Our target was a DUF2190 domain-containing protein from Betaproteobacteria, and we began with a 66-residue minibinder that laid two helices and a short strand against it.

The target sequence: MIIDKRNEFASATALNTGGAGTYNVGNVIDLSVPHDLGGDGALYLVIQADTTITAGASGTVAFQLVSDAGSALETDGSQTVHFSTGTRTVGDGIPAGTVLAAVQLPMEGSKPYERFIGIQQVTGTAAVTAGKINAFLTPDVARWKAYDSPSQV

The starting binder: SMSPEMKAQLKMMKRFLENIEKNGPEKIDVDAGPDATPEQQEAAKQFIKELIEAIREILKAMEEQQ

Here is the predicted structure of the unmutated complex.
Amino acid sequence: MIIDKRNEFASATALNTGGAGTYNVGNVIDLSVPHDLGGDGALYLVIQADTTITAGASGTVAFQLVSDAGSALETDGSQTVHFSTGTRTVGDGIPAGTVLAAVQLPMEGSKPYERFIGIQQVTGTAAVTAGKINAFLTPDVARWKAYDSPSQV
Amino acid sequence: SMSPEMKAQLKMMKRFLENIEKNGPEKIDVDAGPDATPEQQEAAKQFIKELIEAIREILKAMEEQQ
């Protein structure tokens, strides 16, 4: 049995280079499976450029958190979009290290999350020509600070 | 005391931190999105700053225990 990473969508995961369109990136997380990160604290989505993202002339990217009832997340608009970075012109390149998203989940007023969640890349105008991302869920900083404490119960 | 899930997550956090440090943490852009208020943009920056510091301290402590 292989245990998949349950709180990670992408780790140095190459972006799709297929041109304008919507593409699933990285792993799909199954919300029906218990996660330790979801204790009694808030969860945050972080998306980061792992390597510099480049595209053809006038190329744009957006990244979105989506859910679907099936593990093969649809890209045809039937998937539920919970968050979007919005469209960003790639220009001379989105530098490695750039934090493209840092948001608390669930978003107020959003639709209920379906069983499977994942990250989608939305490319506009021209293809992405290079770039990788990291995308993951993390607990609030307070939970991380608890692991740094010398006296844990 | 760290669960297997949290240990796996720590590996991802280490990659995130190393990427930030390689590229100069003072130059890293943090984007709260196109509709973010100035307050939301600042909160996102502060969250990332505090997250980096917390993970850095955990990794330092683990190295010192070896």

The binder's first helix ran across target L37, F136 and Q48. Its strand paired with the backbone of target V99, next to target R88, and its second helix covered target Y44 and V141. Both helices gathered around target W144.

All structures and binding changes here came from a prediction model and its scoring of the interface, with nothing measured at the bench. Each step made substitutions in the best binder so far, the incumbent.

## Step 1: Positions 12, 16 and 30

We opened with M12->V, F16->Y and V30->Y. On the target, the methionine had touched E8, S11 and F136, the phenylalanine V46, Q48, V99 and F136, and the valine V99. The modelled interaction got weaker, so the starting design stayed. Binder Y30 reached target A101, but binder Y16 lost target V99, and binder D31 lost its backbone bond there. Disturbed strand pairing may have been the cost.

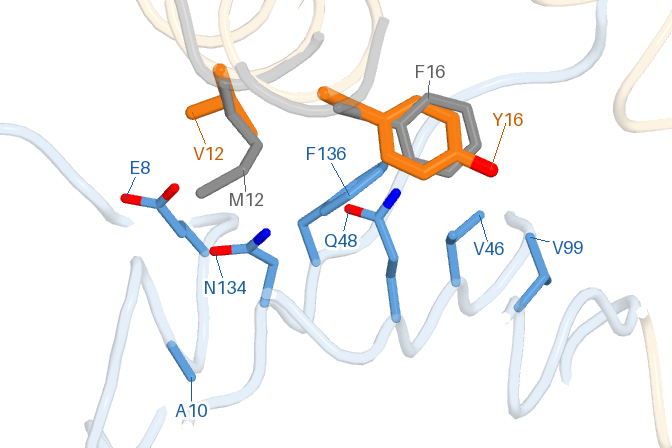
F16->Y and M12->V near target E8, Q48, V99 and F136, with old side chains gray, new ones orange and target residues blue. Only one of the repeated predictions is pictured each time, with dashes for its possible hydrogen bonds; a bond that most other predictions lack is treated as absent in the text.

## Step 2: Position 29

D29->E lengthened a strand residue that had a salt bridge to target R88 and a backbone bond to target V99. The score was essentially unmoved, and the substitution was dropped. Glutamate kept both links, while binder D31 lost its own bridge to that arginine, perhaps offsetting gains elsewhere.

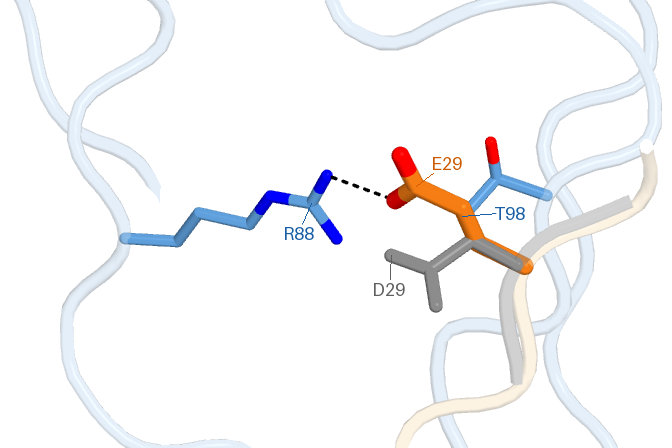
D29->E beside target R88 and T98.

## Step 3: Positions 23 and 30

N23->M and V30->Y replaced residues resting on target A96 and V99, respectively. This design was inferior by the score. Both new side chains touched more of the target, but binder N19 lost its hydrogen bonds to the target backbone. Both designs carrying Y30 had now fallen behind, hinting that the ring was too bulky, though it was never tested alone.

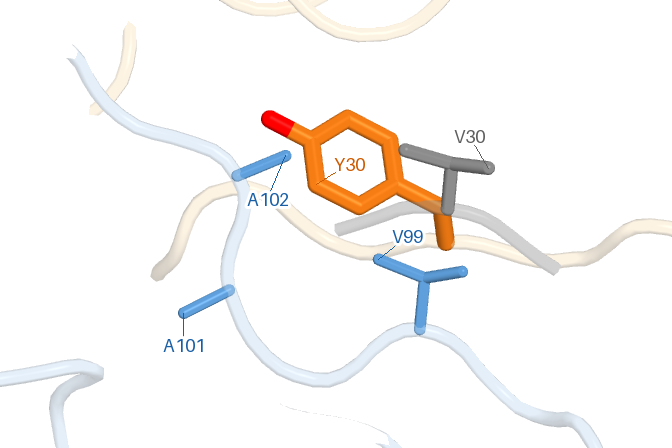
V30->Y with target V99, A101 and A102.

## Step 4: Positions 12 and 15

M12->V returned, now with R15->H. The methionine had lain against target E8, S11 and F136, while the arginine had a salt bridge to target D50 and a hydrogen bond to target N134. The modelled interaction got stronger, and the incumbent took both substitutions. Histidine hydrogen-bonded to both of arginine's partners, and valine kept target E8 and F136. Compact side chains may have suited this patch, but neither could be credited separately.

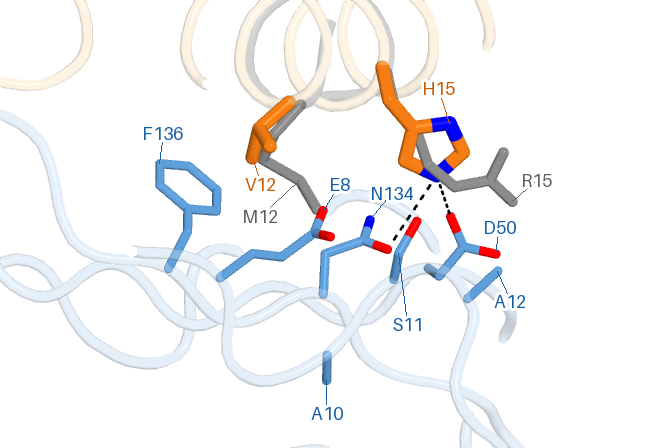
R15->H and M12->V near target E8, D50, N134 and F136.

## Step 5: Positions 13 and 58

M13->I and I58->Y changed two neighbours of target W144, the first also touching target F136, the second target Y147 and D148. The result was far inferior by the score. Isoleucine kept methionine's partners, but tyrosine lost the tryptophan, suggesting that the packing around that ring had suffered.

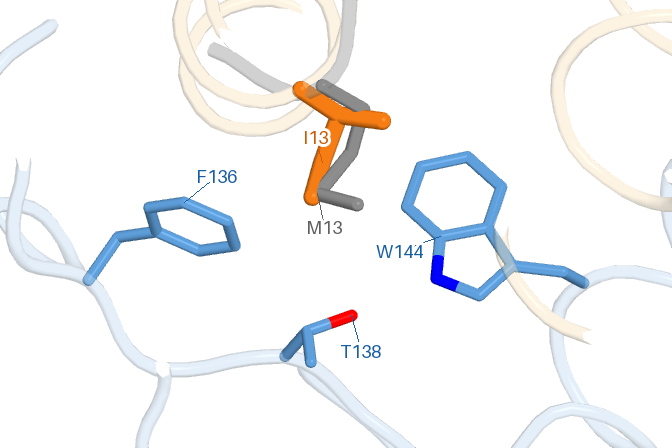
M13->I with target F136, T138 and W144.

## Step 6: Positions 34 and 47

Next came P34->N, in the loop against target G86, and F47->Y, over target Y44 and V141. Together they weakened the modelled interaction. Yet the old contacts survived, and asparagine and tyrosine added hydrogen bonds to the backbone of target T85 and P139, respectively. The contacts did not explain this result.

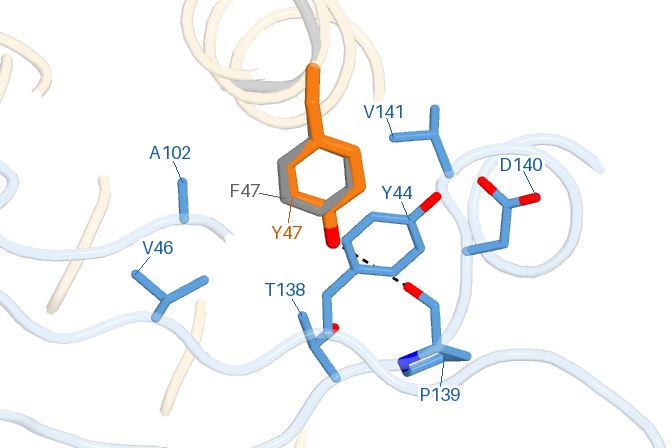
F47->Y among target Y44, P139 and V141.

## Step 7: Position 5

E5->D shortened an acid that had hydrogen-bonded to target N7 and lain along target H35, L37 and the like-charged D36. By the score it was a draw, so the incumbent stood. Aspartate gave up several contacts but formed a salt bridge with target R6, plausibly an even trade.

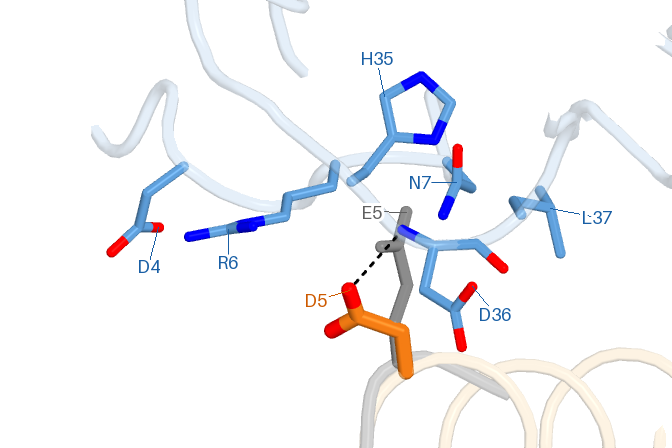
E5->D near target R6, N7 and D36.

## Step 8: Positions 31 and 47

D31->E altered a residue linked to target R88 and the V99 backbone, and F47->E replaced the ring on target Y44 and V141. The modelled interaction became much weaker. Binder E31 lost the salt bridge and moved its backbone bond to target L100. Binder E47 hydrogen-bonded to target Y44 but left V141. Putting a charge on that hydrophobic patch was probably costly.

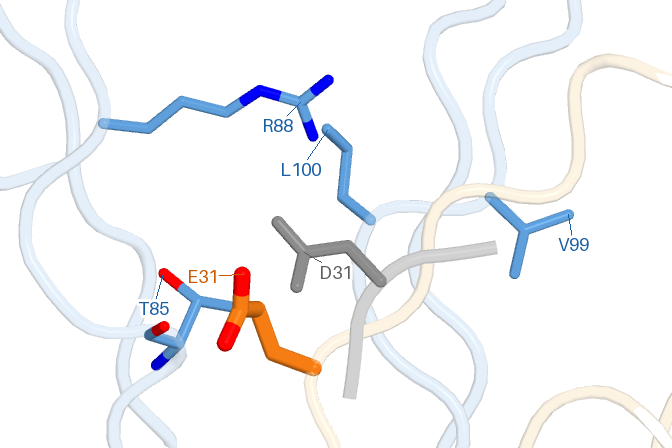
D31->E with target T85, R88, V99 and L100.

## Step 9: Position 9

Q9->L replaced a glutamine that sat against target L37 and W144 and hydrogen-bonded to the backbone of target L137. It proved inferior by the score. Leucine touched target N7, T138 and W144, but its side chain could form no hydrogen bond, which likely left a target backbone group unsatisfied.

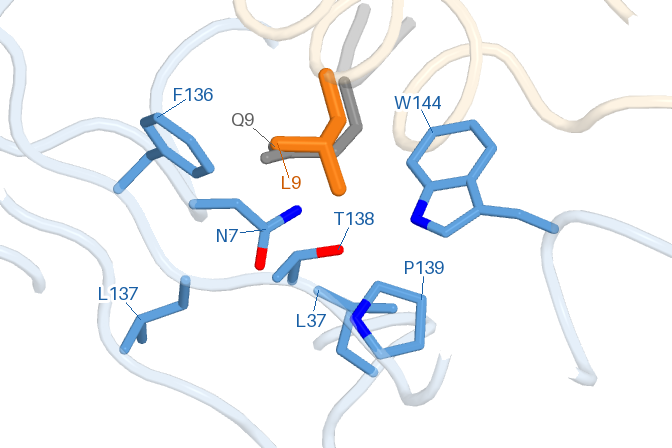
Q9->L among target L37, L137, T138 and W144.

## Step 10: Position 29

D29->E was tried again, now on the binder carrying V12 and H15, where aspartate still held target R88 and V99. This time the modelled interaction strengthened, and E29 joined the incumbent. Glutamate kept both links and reached target T98, and binder E5 gained a salt bridge to target R6. Unlike in step 2, binder D31 retained its bridge, which may explain the difference.

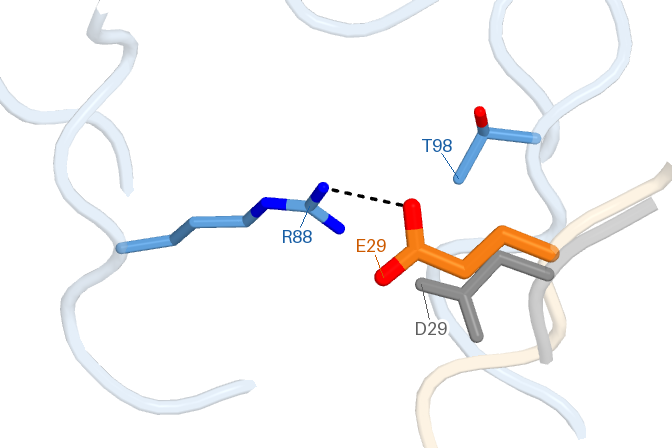
D29->E next to target R88 and T98.

## Step 11: Position 9

Q9->L was repeated on the new incumbent, whose glutamine still met target L37, W144 and the L137 backbone. Again the modelled interaction weakened. Leucine lay against target T138 and W144 without the hydrogen bond, reinforcing the inference that this site needed a polar tip.

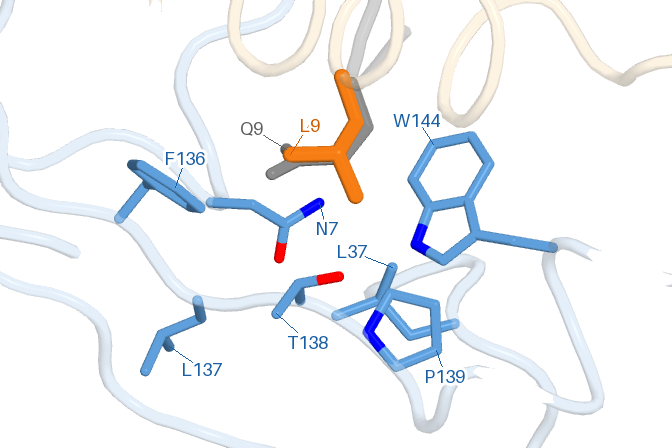
Q9->L beside target L37, L137, T138 and W144.

## Step 12: Positions 31, 34 and 47

Here D31->E, P34->K and F47->E came together. On the target, aspartate had held R88 and V99, proline G86, and phenylalanine Y44 and V141. By the score, the combination was far inferior. Binder K34 gained a backbone bond to target S84, but binder E31 lost its backbone pairing, and binder E47 again missed target V141. Suspicion fell on the two substitutions shared with step 8.

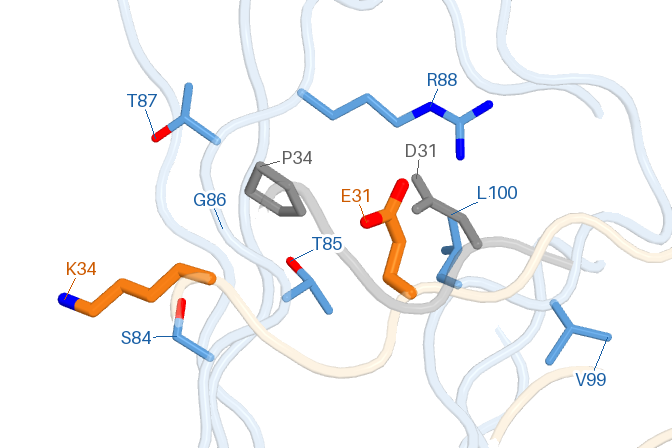
D31->E and P34->K near target S84, G86, R88 and L100.

## Step 13: Position 31

D31->E was then made alone, at the residue linking target R88 and V99. The modelled interaction held about level, and the incumbent kept its aspartate. Glutamate preserved both links and added contact with target L100. Its being tolerated pointed to F47->E as the likelier problem in steps 8 and 12.

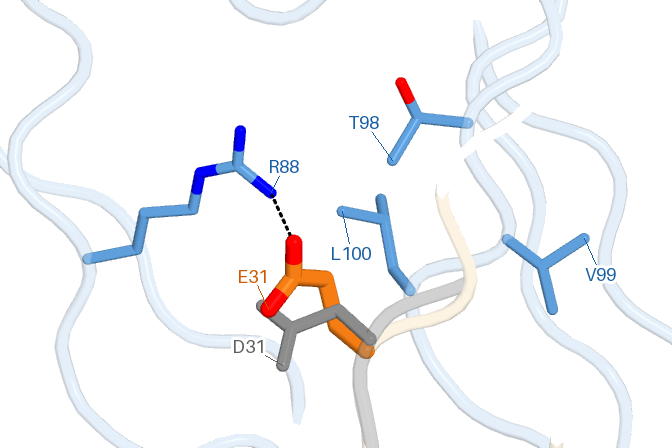
D31->E beside target R88, V99 and L100.

## Step 14: Position 54

A54->L enlarged a second-helix residue that only grazed target V141, W144, K145 and D148. The modelled interaction weakened sharply. Leucine pressed against all of them, while binder E5, M6 and M13 each lost a contact. The apparent gap may have been too tight, so that filling it displaced the first helix.

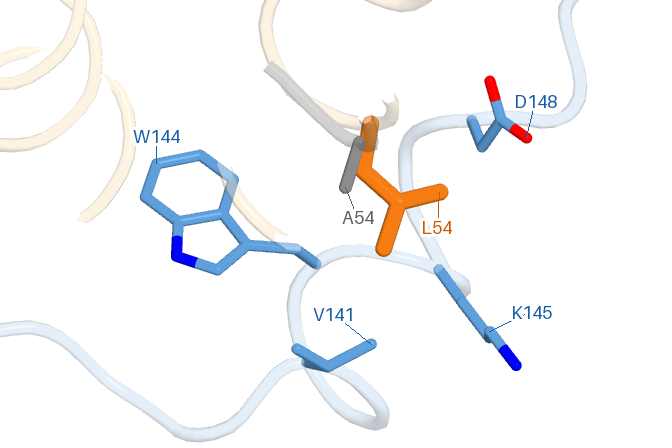
A54->L facing target V141, W144, K145 and D148.

## Step 15: Position 20

I20->N made a polar residue of one that just brushed target Q48 and G97. It came out far inferior by the score. Asparagine stayed equally peripheral, and binder I28 slipped off target G97, hardly enough to explain the drop. Perhaps the isoleucine had supported the binder's own fold.

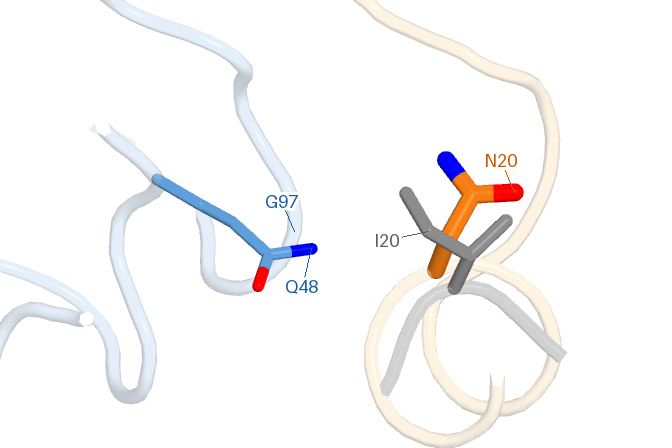
I20->N near target Q48 and G97.

## Step 16: Positions 34 and 48

P34->I changed the proline on target G86, and I48->L the isoleucine on target V99 and A102. A much weaker modelled interaction followed. Binder I34 gained a backbone bond to target S84, but binder L48 lost target A102, and binder D31 lost its salt bridge. Leucine's different branching may have fitted poorly, although the loop change could also have contributed.

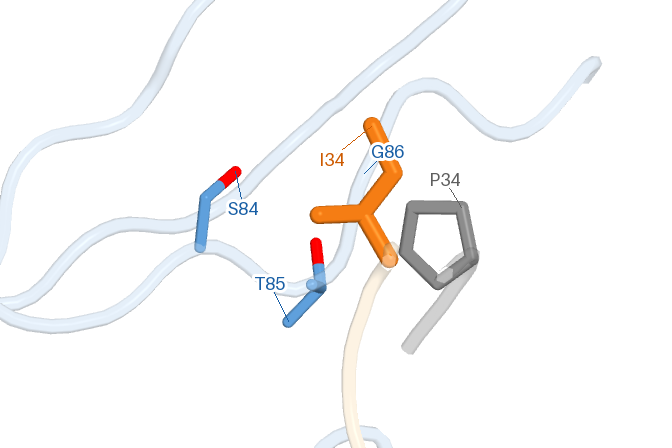
P34->I near target S84, T85 and G86, with the old binder laid onto the new pose.

## Step 17: Positions 28 and 55

I28->L and I55->H replaced isoleucines touching target G97 and W144, respectively. The pair was far inferior by the score. Leucine made only glancing contact. Histidine stayed on the tryptophan, but binder I58 lost target Y147 and D148, so a polar ring may have unsettled this hydrophobic cluster.

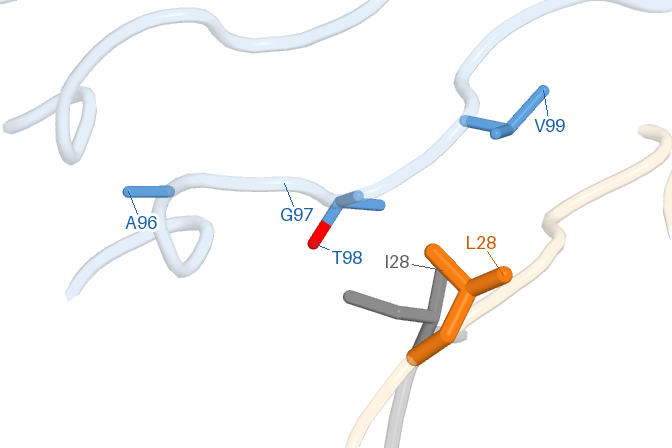
I28->L alongside target G97, T98 and V99.

## Step 18: Positions 12, 50 and 57

This step combined V12->H, E50->L and E57->K. The valine had touched target E8 and F136, binder E50 had rested on target V141, and binder E57 had skimmed target D148. The modelled interaction got far weaker. Histidine hydrogen-bonded to target D4 and E8 but left F136. Leucine kept target V141, and lysine met target D148 as binder I58 lost it. The new polar contacts apparently did not repay the lost packing.

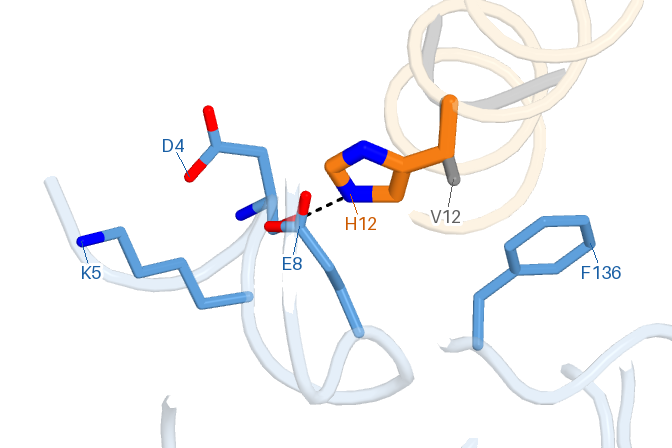
V12->H with target D4, E8 and F136.

## Step 19: Positions 28, 31 and 34

I28->L, D31->E and P34->K changed the strand and its flanking loops. On the target, isoleucine had touched G97, aspartate R88 and V99, and proline G86. The design was superior by the score and became the incumbent. Binder L28 made little contact. Binder E31 gave up the salt bridge but formed backbone bonds with target V99 and A102, as binder K34 did with target S84 and T85. Extended backbone pairing was a plausible reason, since replacing proline frees a backbone NH, though no substitution could be singled out.

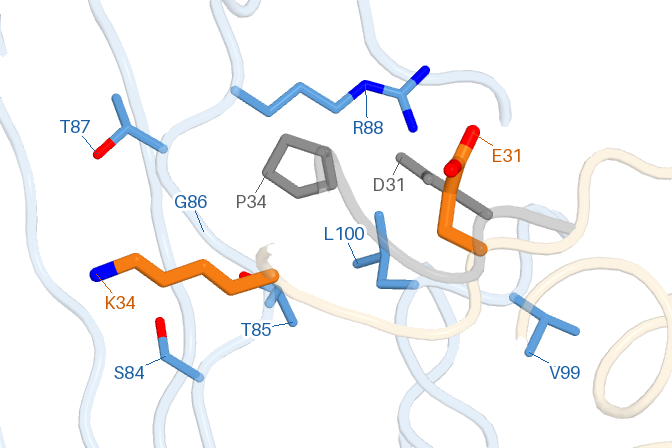
D31->E and P34->K with target S84, T85, V99 and L100.

## What the target wanted

That design was the best overall, far superior to the start by the score. It carried M12->V, R15->H, I28->L, D29->E, D31->E and P34->K.

Its sequence: SMSPEMKAQLKVMKHFLENIEKNGPEKLEVEAGKDATPEQQEAAKQFIKELIEAIREILKAMEEQQ

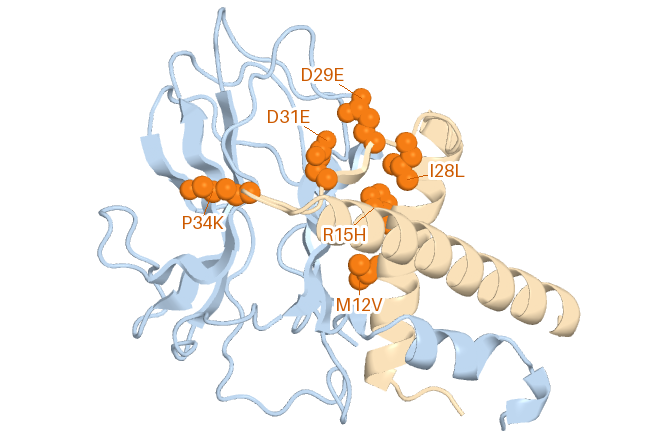
The whole final complex, with the target pale blue, the binder pale orange and side chains that differ from the start as orange spheres.

The predictions favored a hydrophobic cluster of binder M6, L10, M13, L51, I55 and I58 around target W144, with a small alanine at binder position 54. They also favored nonpolar F16, V30 and I48 on the binder around target V99, and binder F47 over target Y44 and V141.

Polar residues were favored where they had specific partners: binder Q9 with the target L137 backbone, binder H15 (introduced alongside V12) with target D50 and N134, and binder E29 with target R88. Along the strand and loop, the best model paired the backbones of binder E31 and K34 with the target's.

The predictions argued against leucine at binder positions 9 and 54 and asparagine at 20. Less directly, through combined substitutions, they disfavored an acid at 47, histidine at 55 and tyrosine at 30 or 58. Extra contacts alone did not ensure a stronger modelled interaction, and context mattered: most of the retained substitutions had first appeared in designs that were set aside.